Designing a nanobody against a predicted ester cyclase from Bacteroidota

The surface this nanobody covers on its target, a predicted ester cyclase from Bacteroidota, is a patch of helices bordered by strands and loops, where hydrophobic side chains lie among charged ones.

Target sequence: MTHKTVIASSAKEIVLSCVKAINEQDFKIARTFVDDDMQFIGVMGSRDGAQAYFDDMEKMKLKYDVKKAIAEGDDVCLLYDLQISGKTIFGCGWYHVEDEKITSLKVIFDPRPLL

Starting nanobody: EVQLVESGGGVVQPGGSLRLSCAASGFAIRDSILYWYRQAAGIERELIARISSGGRTVYVDSVKGRFTISRDNSENTMYLQMNSLRAEDTGLYYCAADVLWEGSDQPETYWGQGTLVTVSS

All structures and binding outcomes here come from computation, and none is measured. Residues are numbered sequentially along each chain, not by an antibody convention.

At the start, the binder's CDR1 loop touches target Thr5, Ile7, Glu13 and Phe33. CDR2 meets target Glu13, Thr32, Phe33, Asp99 and Glu100, while CDR3 spans the target's N-terminal loop, the helix around Leu16 and the strand around Val66. This design is our current lead until a mutant improves on it.

1. Problem: Suppose tyrosine stood in place of Arg56 and leucine in place of Trp101. Would this be a poorer binder? Solution: Yes, it is predicted to be poorer. In the lead, Arg56 of CDR2 hydrogen-bonds to the backbone of target Asp99, and Trp101 of CDR3 lies across target His3, Lys4 and Thr5. The mutant cannot be placed reliably, so contacts cannot tell us which mutation matters.

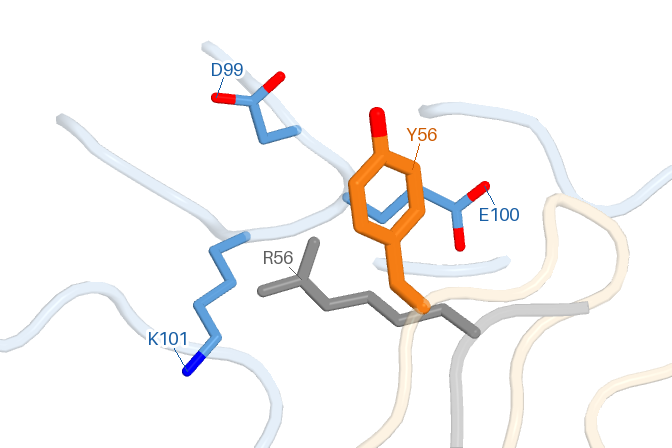
Tyrosine (orange) in place of Arg56 (gray), with target Asp99, Glu100 and Lys101 (blue). The close-ups each come from a single predicted structure, whose polar contacts are dashed; the description keeps to bonds found in a majority of the models.

2. Problem: Is binding impaired by phenylalanine in place of Tyr35 and isoleucine in place of Thr109? Solution: Yes, predicted binding is impaired. Tyr35 of CDR1 only grazes the target, whereas Thr109 of CDR3 hydrogen-bonds to target Lys20. Isoleucine lacks the hydroxyl for that bond, but with no dependable mutant structure this explanation is tentative.

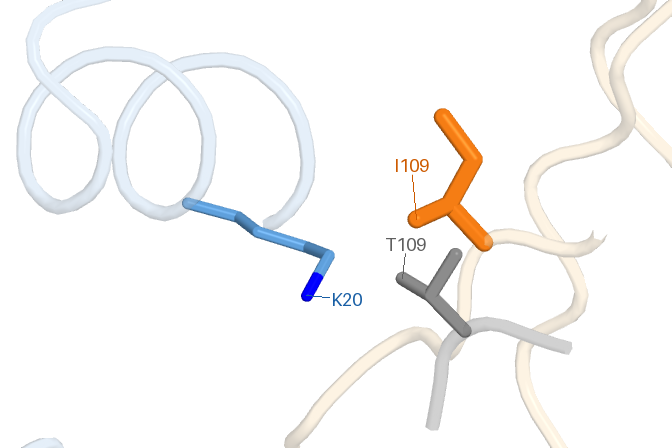
Isoleucine in place of Thr109, with target Lys20.

3. Problem: I'm curious: does alanine in place of Ser52 hold the target more firmly than the current lead does? Solution: Yes, far more firmly in the model, and this mutant becomes the lead. This CDR2 position trades a hydrogen bond to target Glu100 for simple packing. The binder's Gly55 backbone now bonds to that glutamate, Arg56 forms a salt bridge with target Asp99, and Ile33 reaches target Ile14. Although three backbone hydrogen bonds disappear, the smaller side chain probably lets the loop settle better.

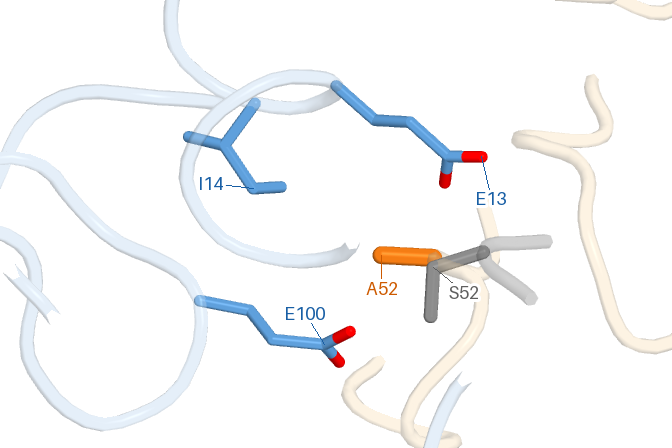
Alanine in place of Ser52, with target Glu13, Ile14 and Glu100.

4. Problem: Do histidine in place of Ser53 and glutamine in place of Asp98 bring a gain in affinity? Solution: No, predicted affinity falls sharply. Both positions keep their hydrogen bonds, to target Glu13 and Ser17 respectively. Elsewhere, bonds to target Thr32 and Glu100 and the contact with Ile14 are lost, suggesting that added bulk unsettles the neighbours.

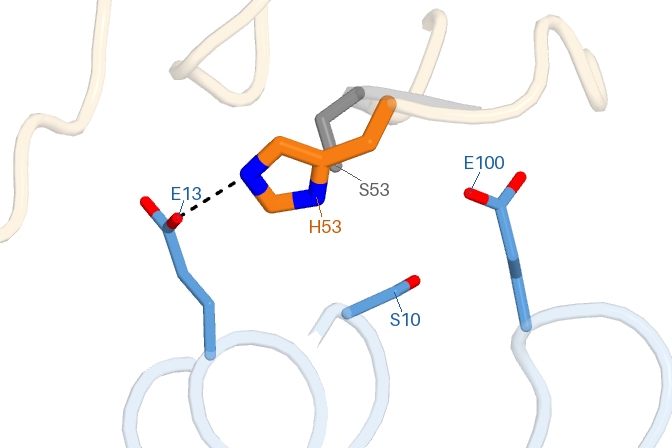
Histidine in place of Ser53, with target Ser10, Glu13 and Glu100.

5. Problem: Would I regret ordering aspartate in place of Gly54? Solution: Probably; computed binding gets much worse. The Gly54 backbone hydrogen-bonds to target Glu100. The mutant has no trustworthy placement, but aspartate may repel that glutamate or strain a turn that needs glycine's flexibility.

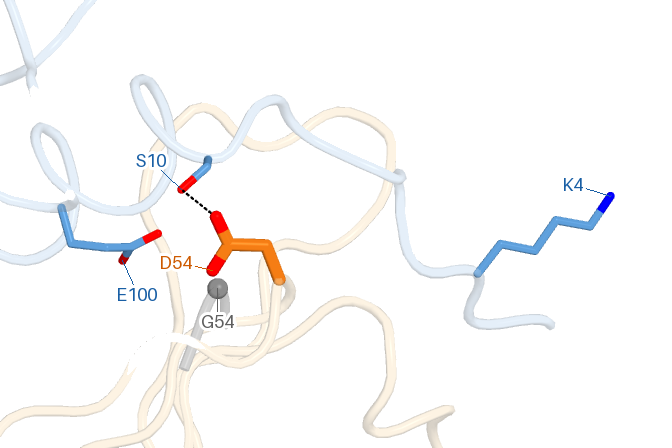
Aspartate in place of Gly54, with target Lys4, Ser10 and Glu100.

6. Problem: Suppose we had glutamine in place of Arg50 and glycine in place of Arg56. Would binding be poorer? Solution: Yes, poorer by prediction. Gln50 keeps one of arginine's two hydrogen bonds to target Thr32. Gly56 retains a backbone bond to target Glu100 but gives up the packing and the salt bridge to target Asp99. Either loss could loosen CDR2.

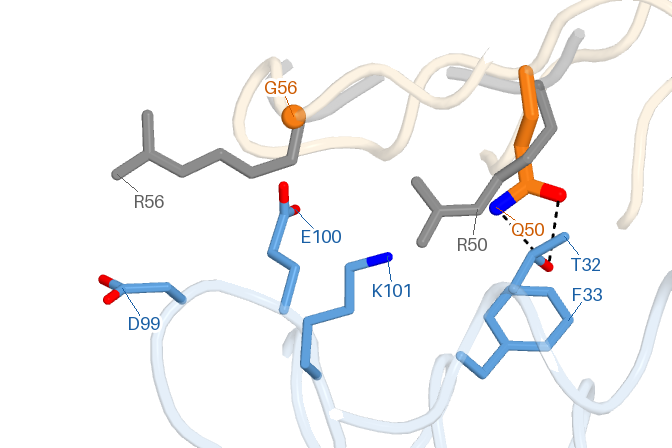
Glutamine and glycine in place of Arg50 and Arg56, with target Thr32, Phe33, Asp99 and Glu100.

7. Problem: Is binding impaired by glutamate in place of Gly54 and tyrosine in place of Gly55? Solution: Yes, severely, the model says. Both glycines offer backbone hydrogen bonds to target Glu100, and neither replacement keeps a lasting contact. This turn seems to accommodate large side chains poorly.

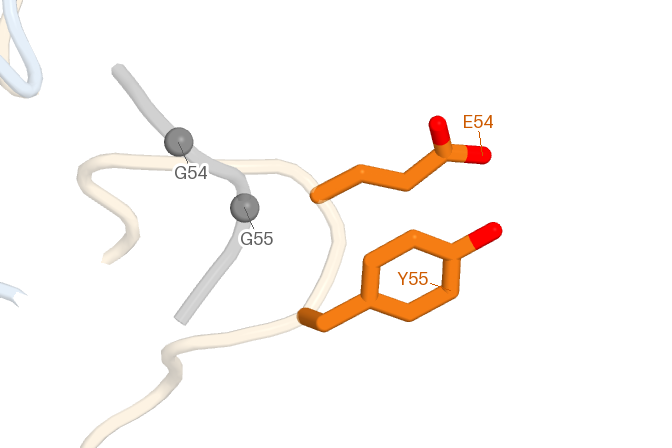
Glutamate and tyrosine in place of Gly54 and Gly55, with the old binder overlaid on the new pose.

8. Problem: What do you think: do threonine in place of Ala52 and isoleucine in place of Val58 give a firmer hold than the current lead? Solution: No, the predicted hold is far weaker. Ile58 still touches target Thr32. Thr52 regains a hydrogen bond to target Glu100, but the binder's Gly55 loses its own, and Ile33 leaves target Ile14. This resembles the serine arrangement, hinting that a hydroxyl here costs more than it earns.

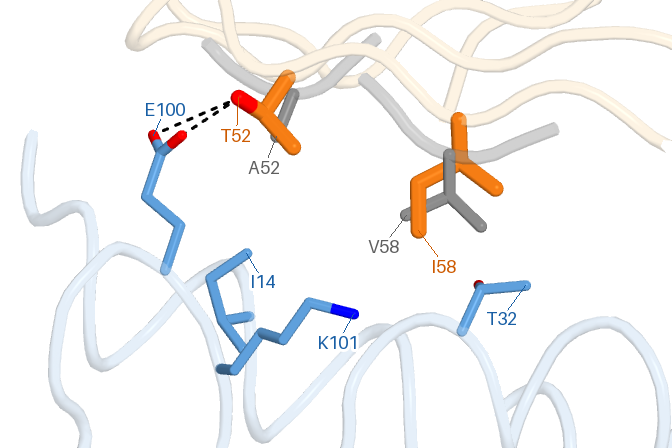
Threonine and isoleucine in place of Ala52 and Val58, with target Ile14, Thr32 and Glu100.

9. Problem: Are tryptophan in place of Arg50 and leucine in place of Ser53 a gain-of-affinity pair? Solution: Yes, predicted affinity improves, and both join the lead. Trp50 still bonds to target Thr32 and touches Phe33, and also reaches Ile14. Leu53 exchanges a hydrogen bond to target Glu13 for packing against it and Ser10. Broader nonpolar contact plausibly outweighs two salt bridges lost elsewhere, though neither mutation can claim the credit alone.

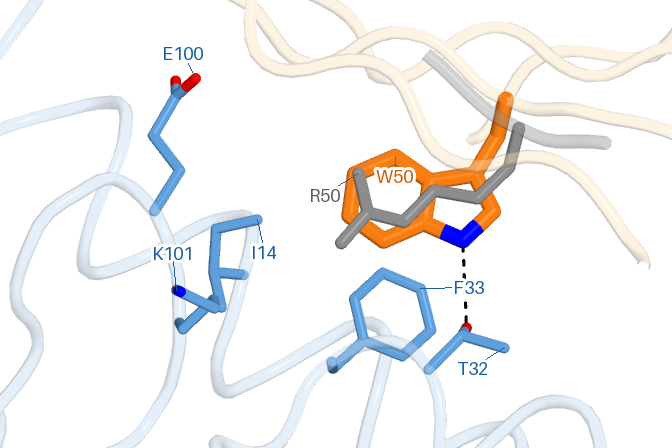
Tryptophan in place of Arg50, with target Ile14, Thr32 and Phe33.

10. Problem: Would I regret ordering tyrosine in place of Ala52 and threonine in place of Gly54? Solution: Probably; binding is expected to be far worse. Both small residues sit against target Glu100. Crowding is a reasonable guess, but there is no reliable structure to confirm it.

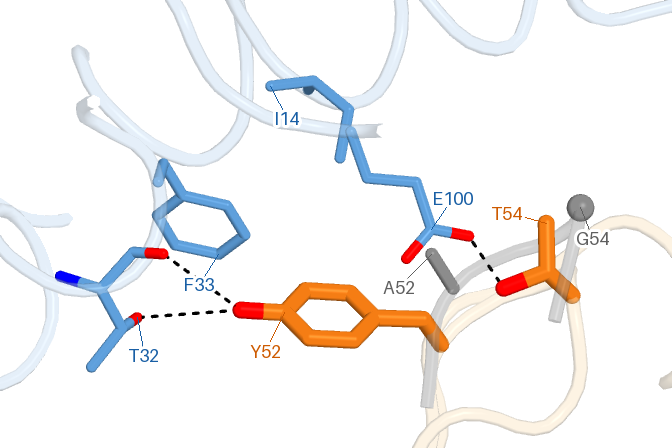
Tyrosine and threonine in place of Ala52 and Gly54, with target Ile14, Thr32, Phe33 and Glu100.

11. Problem: Suppose phenylalanine stood in place of Ala52 and asparagine in place of Leu100. Would the binder be poorer? Solution: Yes, much poorer as modelled. It docks differently, with Phe52 against target Ser9, Glu13, Ser17 and Phe33 instead of Glu100, perhaps because the ring cannot fit alanine's space. In CDR3, Asn100 loses leucine's contacts with target Lys12, Glu13 and Leu16.

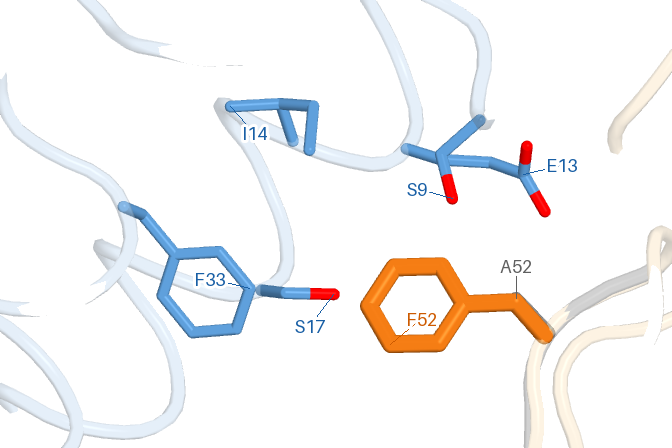
Phenylalanine in place of Ala52, the old binder overlaid on the new pose, with target Ser9, Glu13, Ser17 and Phe33.

12. Problem: Is binding impaired by threonine in place of Arg56 and leucine in place of Asp98? Solution: Yes, predicted binding suffers greatly. The lead's Arg56 bonds to the backbones of target Thr32 and Glu100, and its Asp98 to target Ser17. Threonine lacks the reach and leucine the polarity, although the mutant's uncertain placement leaves the cause open.

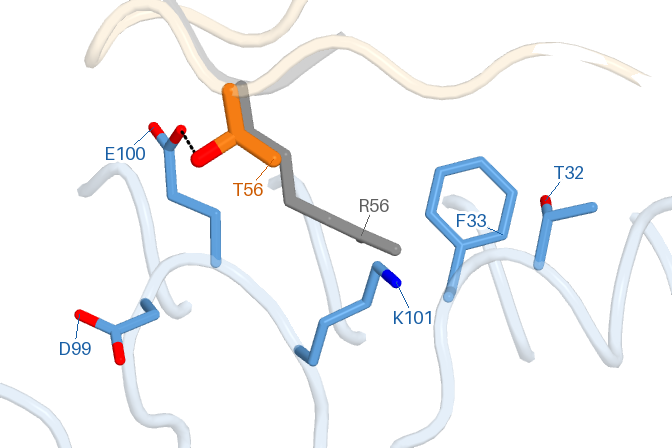
Threonine in place of Arg56, with target Thr32, Asp99, Glu100 and Lys101.

13. Problem: I'd welcome your view: do serine in place of Arg56 and valine in place of Pro107 grip more firmly than the current lead? Solution: No, far less firmly in the prediction. In CDR3, Val107 keeps proline's contact with target Leu16 and adds Lys20. But the binder shifts: Ser56 has no stable partner, and CDR1 loses contacts with target Glu13, Ile14 and Phe33.

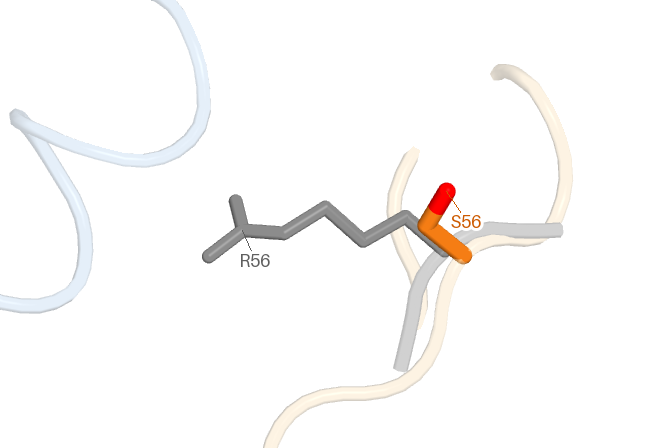
Serine in place of Arg56, with the old binder overlaid on the new pose.

14. Problem: Do serine in place of Arg56 and threonine in place of Asp105 raise affinity? Solution: Yes, computed affinity improves, and both are carried forward. Ser56 gives up arginine's bond to target Thr32 but hydrogen-bonds to target Glu100 and the Asp99 backbone. In CDR3, position 105 moves from target Lys68 and Ala69 to Val66, touching it and bonding to its backbone. The previous mutant has the same serine, so its effect apparently depends on the accompanying mutation.

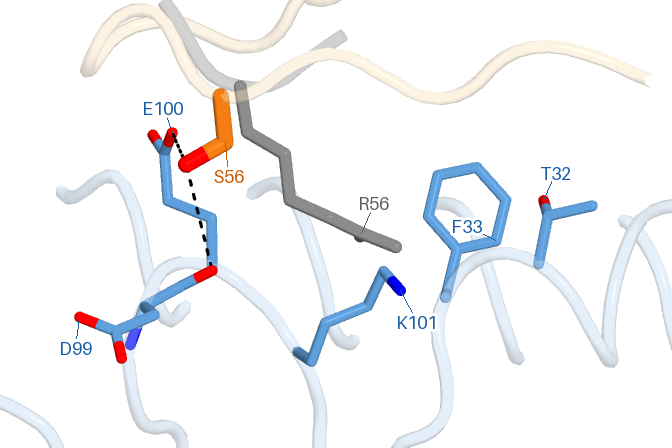
Serine in place of Arg56, with target Thr32, Asp99, Glu100 and Lys101.

15. Problem: Would I regret ordering histidine in place of Trp50 and lysine in place of Ala52? Solution: Probably; modelled binding gets worse. The smaller His50 ring keeps target Thr32 and Phe33 but misses Ile14 and Lys101. Lys52 adds contacts with target Ile14 and Phe33, though these are likely poor company for a charge.

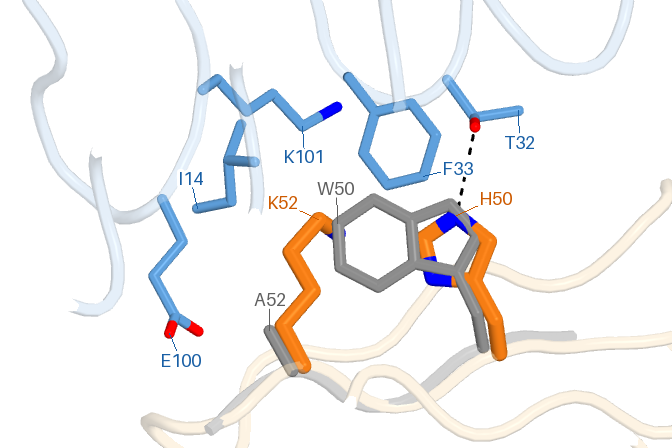
Histidine and lysine in place of Trp50 and Ala52, with target Ile14, Thr32, Phe33 and Glu100.

16. Problem: Suppose we put glutamate in place of Asp31 and serine in place of Leu53. Would the binder be poorer? Solution: No, it is predicted to be about as good, and the lead stays. Asp31 of CDR1 rests on target Ala8, and Leu53 on target Ser10 and Glu13. Their replacements only brush the surface, suggesting that these contacts are dispensable.

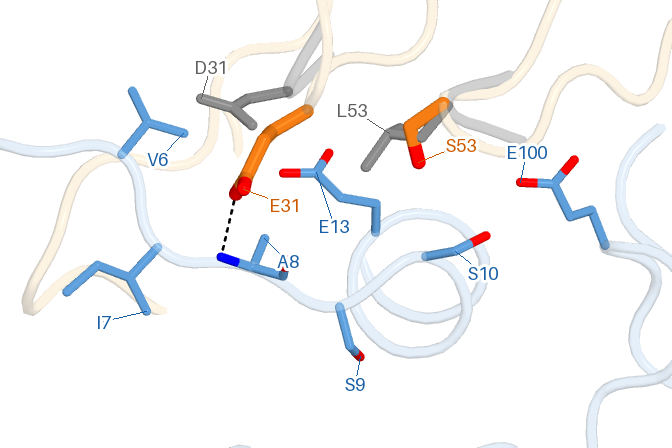
Glutamate and serine in place of Asp31 and Leu53, with target Ala8, Ser10 and Glu13.

17. Problem: Is binding impaired by asparagine in place of Gly26? Solution: No, predicted binding is preserved, and the lead is unchanged. This CDR1 glycine skims target Thr2, and asparagine skims target Met1 and His3. The position is probably too peripheral to matter much.

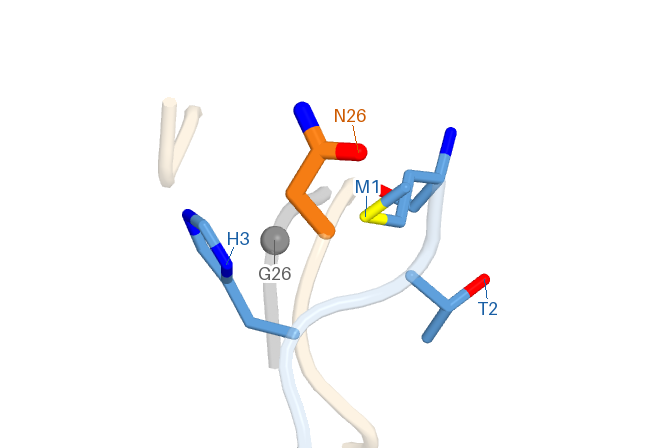
Asparagine in place of Gly26, with target Met1, Thr2 and His3.

18. Problem: I'm curious: do tyrosine in place of Trp50 and tryptophan in place of Thr105 hold the target more firmly than the current lead does? Solution: No, less firmly according to the model. Trp105 spreads along the target strand from Val66 to Ala69, but Tyr50, like histidine, misses target Ile14 and Lys101, and the binder's Ser56 loses its bond to target Asp99. Wider coverage of the strand apparently does not compensate.

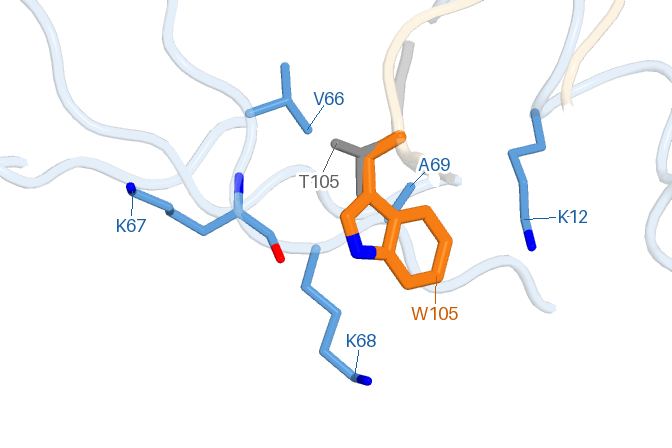
Tryptophan in place of Thr105, with target Val66, Lys67, Lys68 and Ala69.

The best design overall carries Trp50, Ala52, Leu53, Ser56 and Thr105. Its interface is confidently modelled, and it is predicted to bind far better than the starting nanobody.

Final sequence: EVQLVESGGGVVQPGGSLRLSCAASGFAIRDSILYWYRQAAGIERELIAWIALGGSTVYVDSVKGRFTISRDNSENTMYLQMNSLRAEDTGLYYCAADVLWEGSTQPETYWGQGTLVTVSS

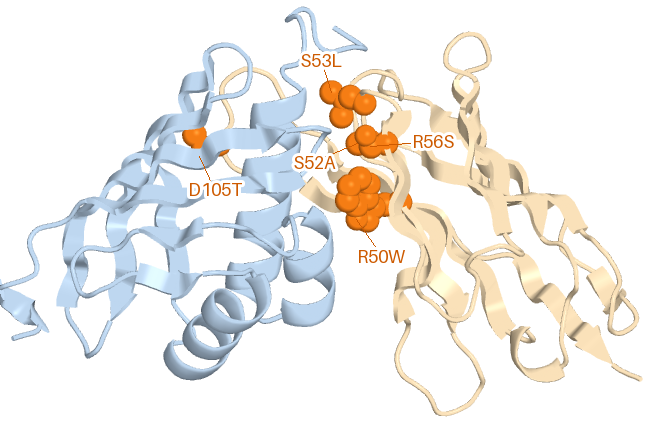
The final complex, with the target pale blue, the binder pale orange and the changed side chains as orange spheres.

What, then, does this target want? The predictions favor a compact CDR2 turn that offers backbone hydrogen bonds to target Glu100. That means alanine at binder position 52, the one gain traced to a single mutation, and glycines at 54 and 55. At 56 they favor a hydrogen-bonding side chain, arginine or serine according to context. At 50 they favor tryptophan, which spans target Ile14, Thr32, Phe33 and Lys101, although that evidence comes from paired mutations.

In CDR3, the favored design sets nonpolar Leu100 and Pro107 against target Leu16, while polar Asp98, Thr105 and Thr109 bond to target Ser17, Val66 and Lys20 respectively. Binder positions 26, 31 and 53 tolerate some change. The predictions argue against a hydroxyl or bulk at 52, acidic or larger residues at 54, and extra contacts bought by displacing CDR2 from target Glu100.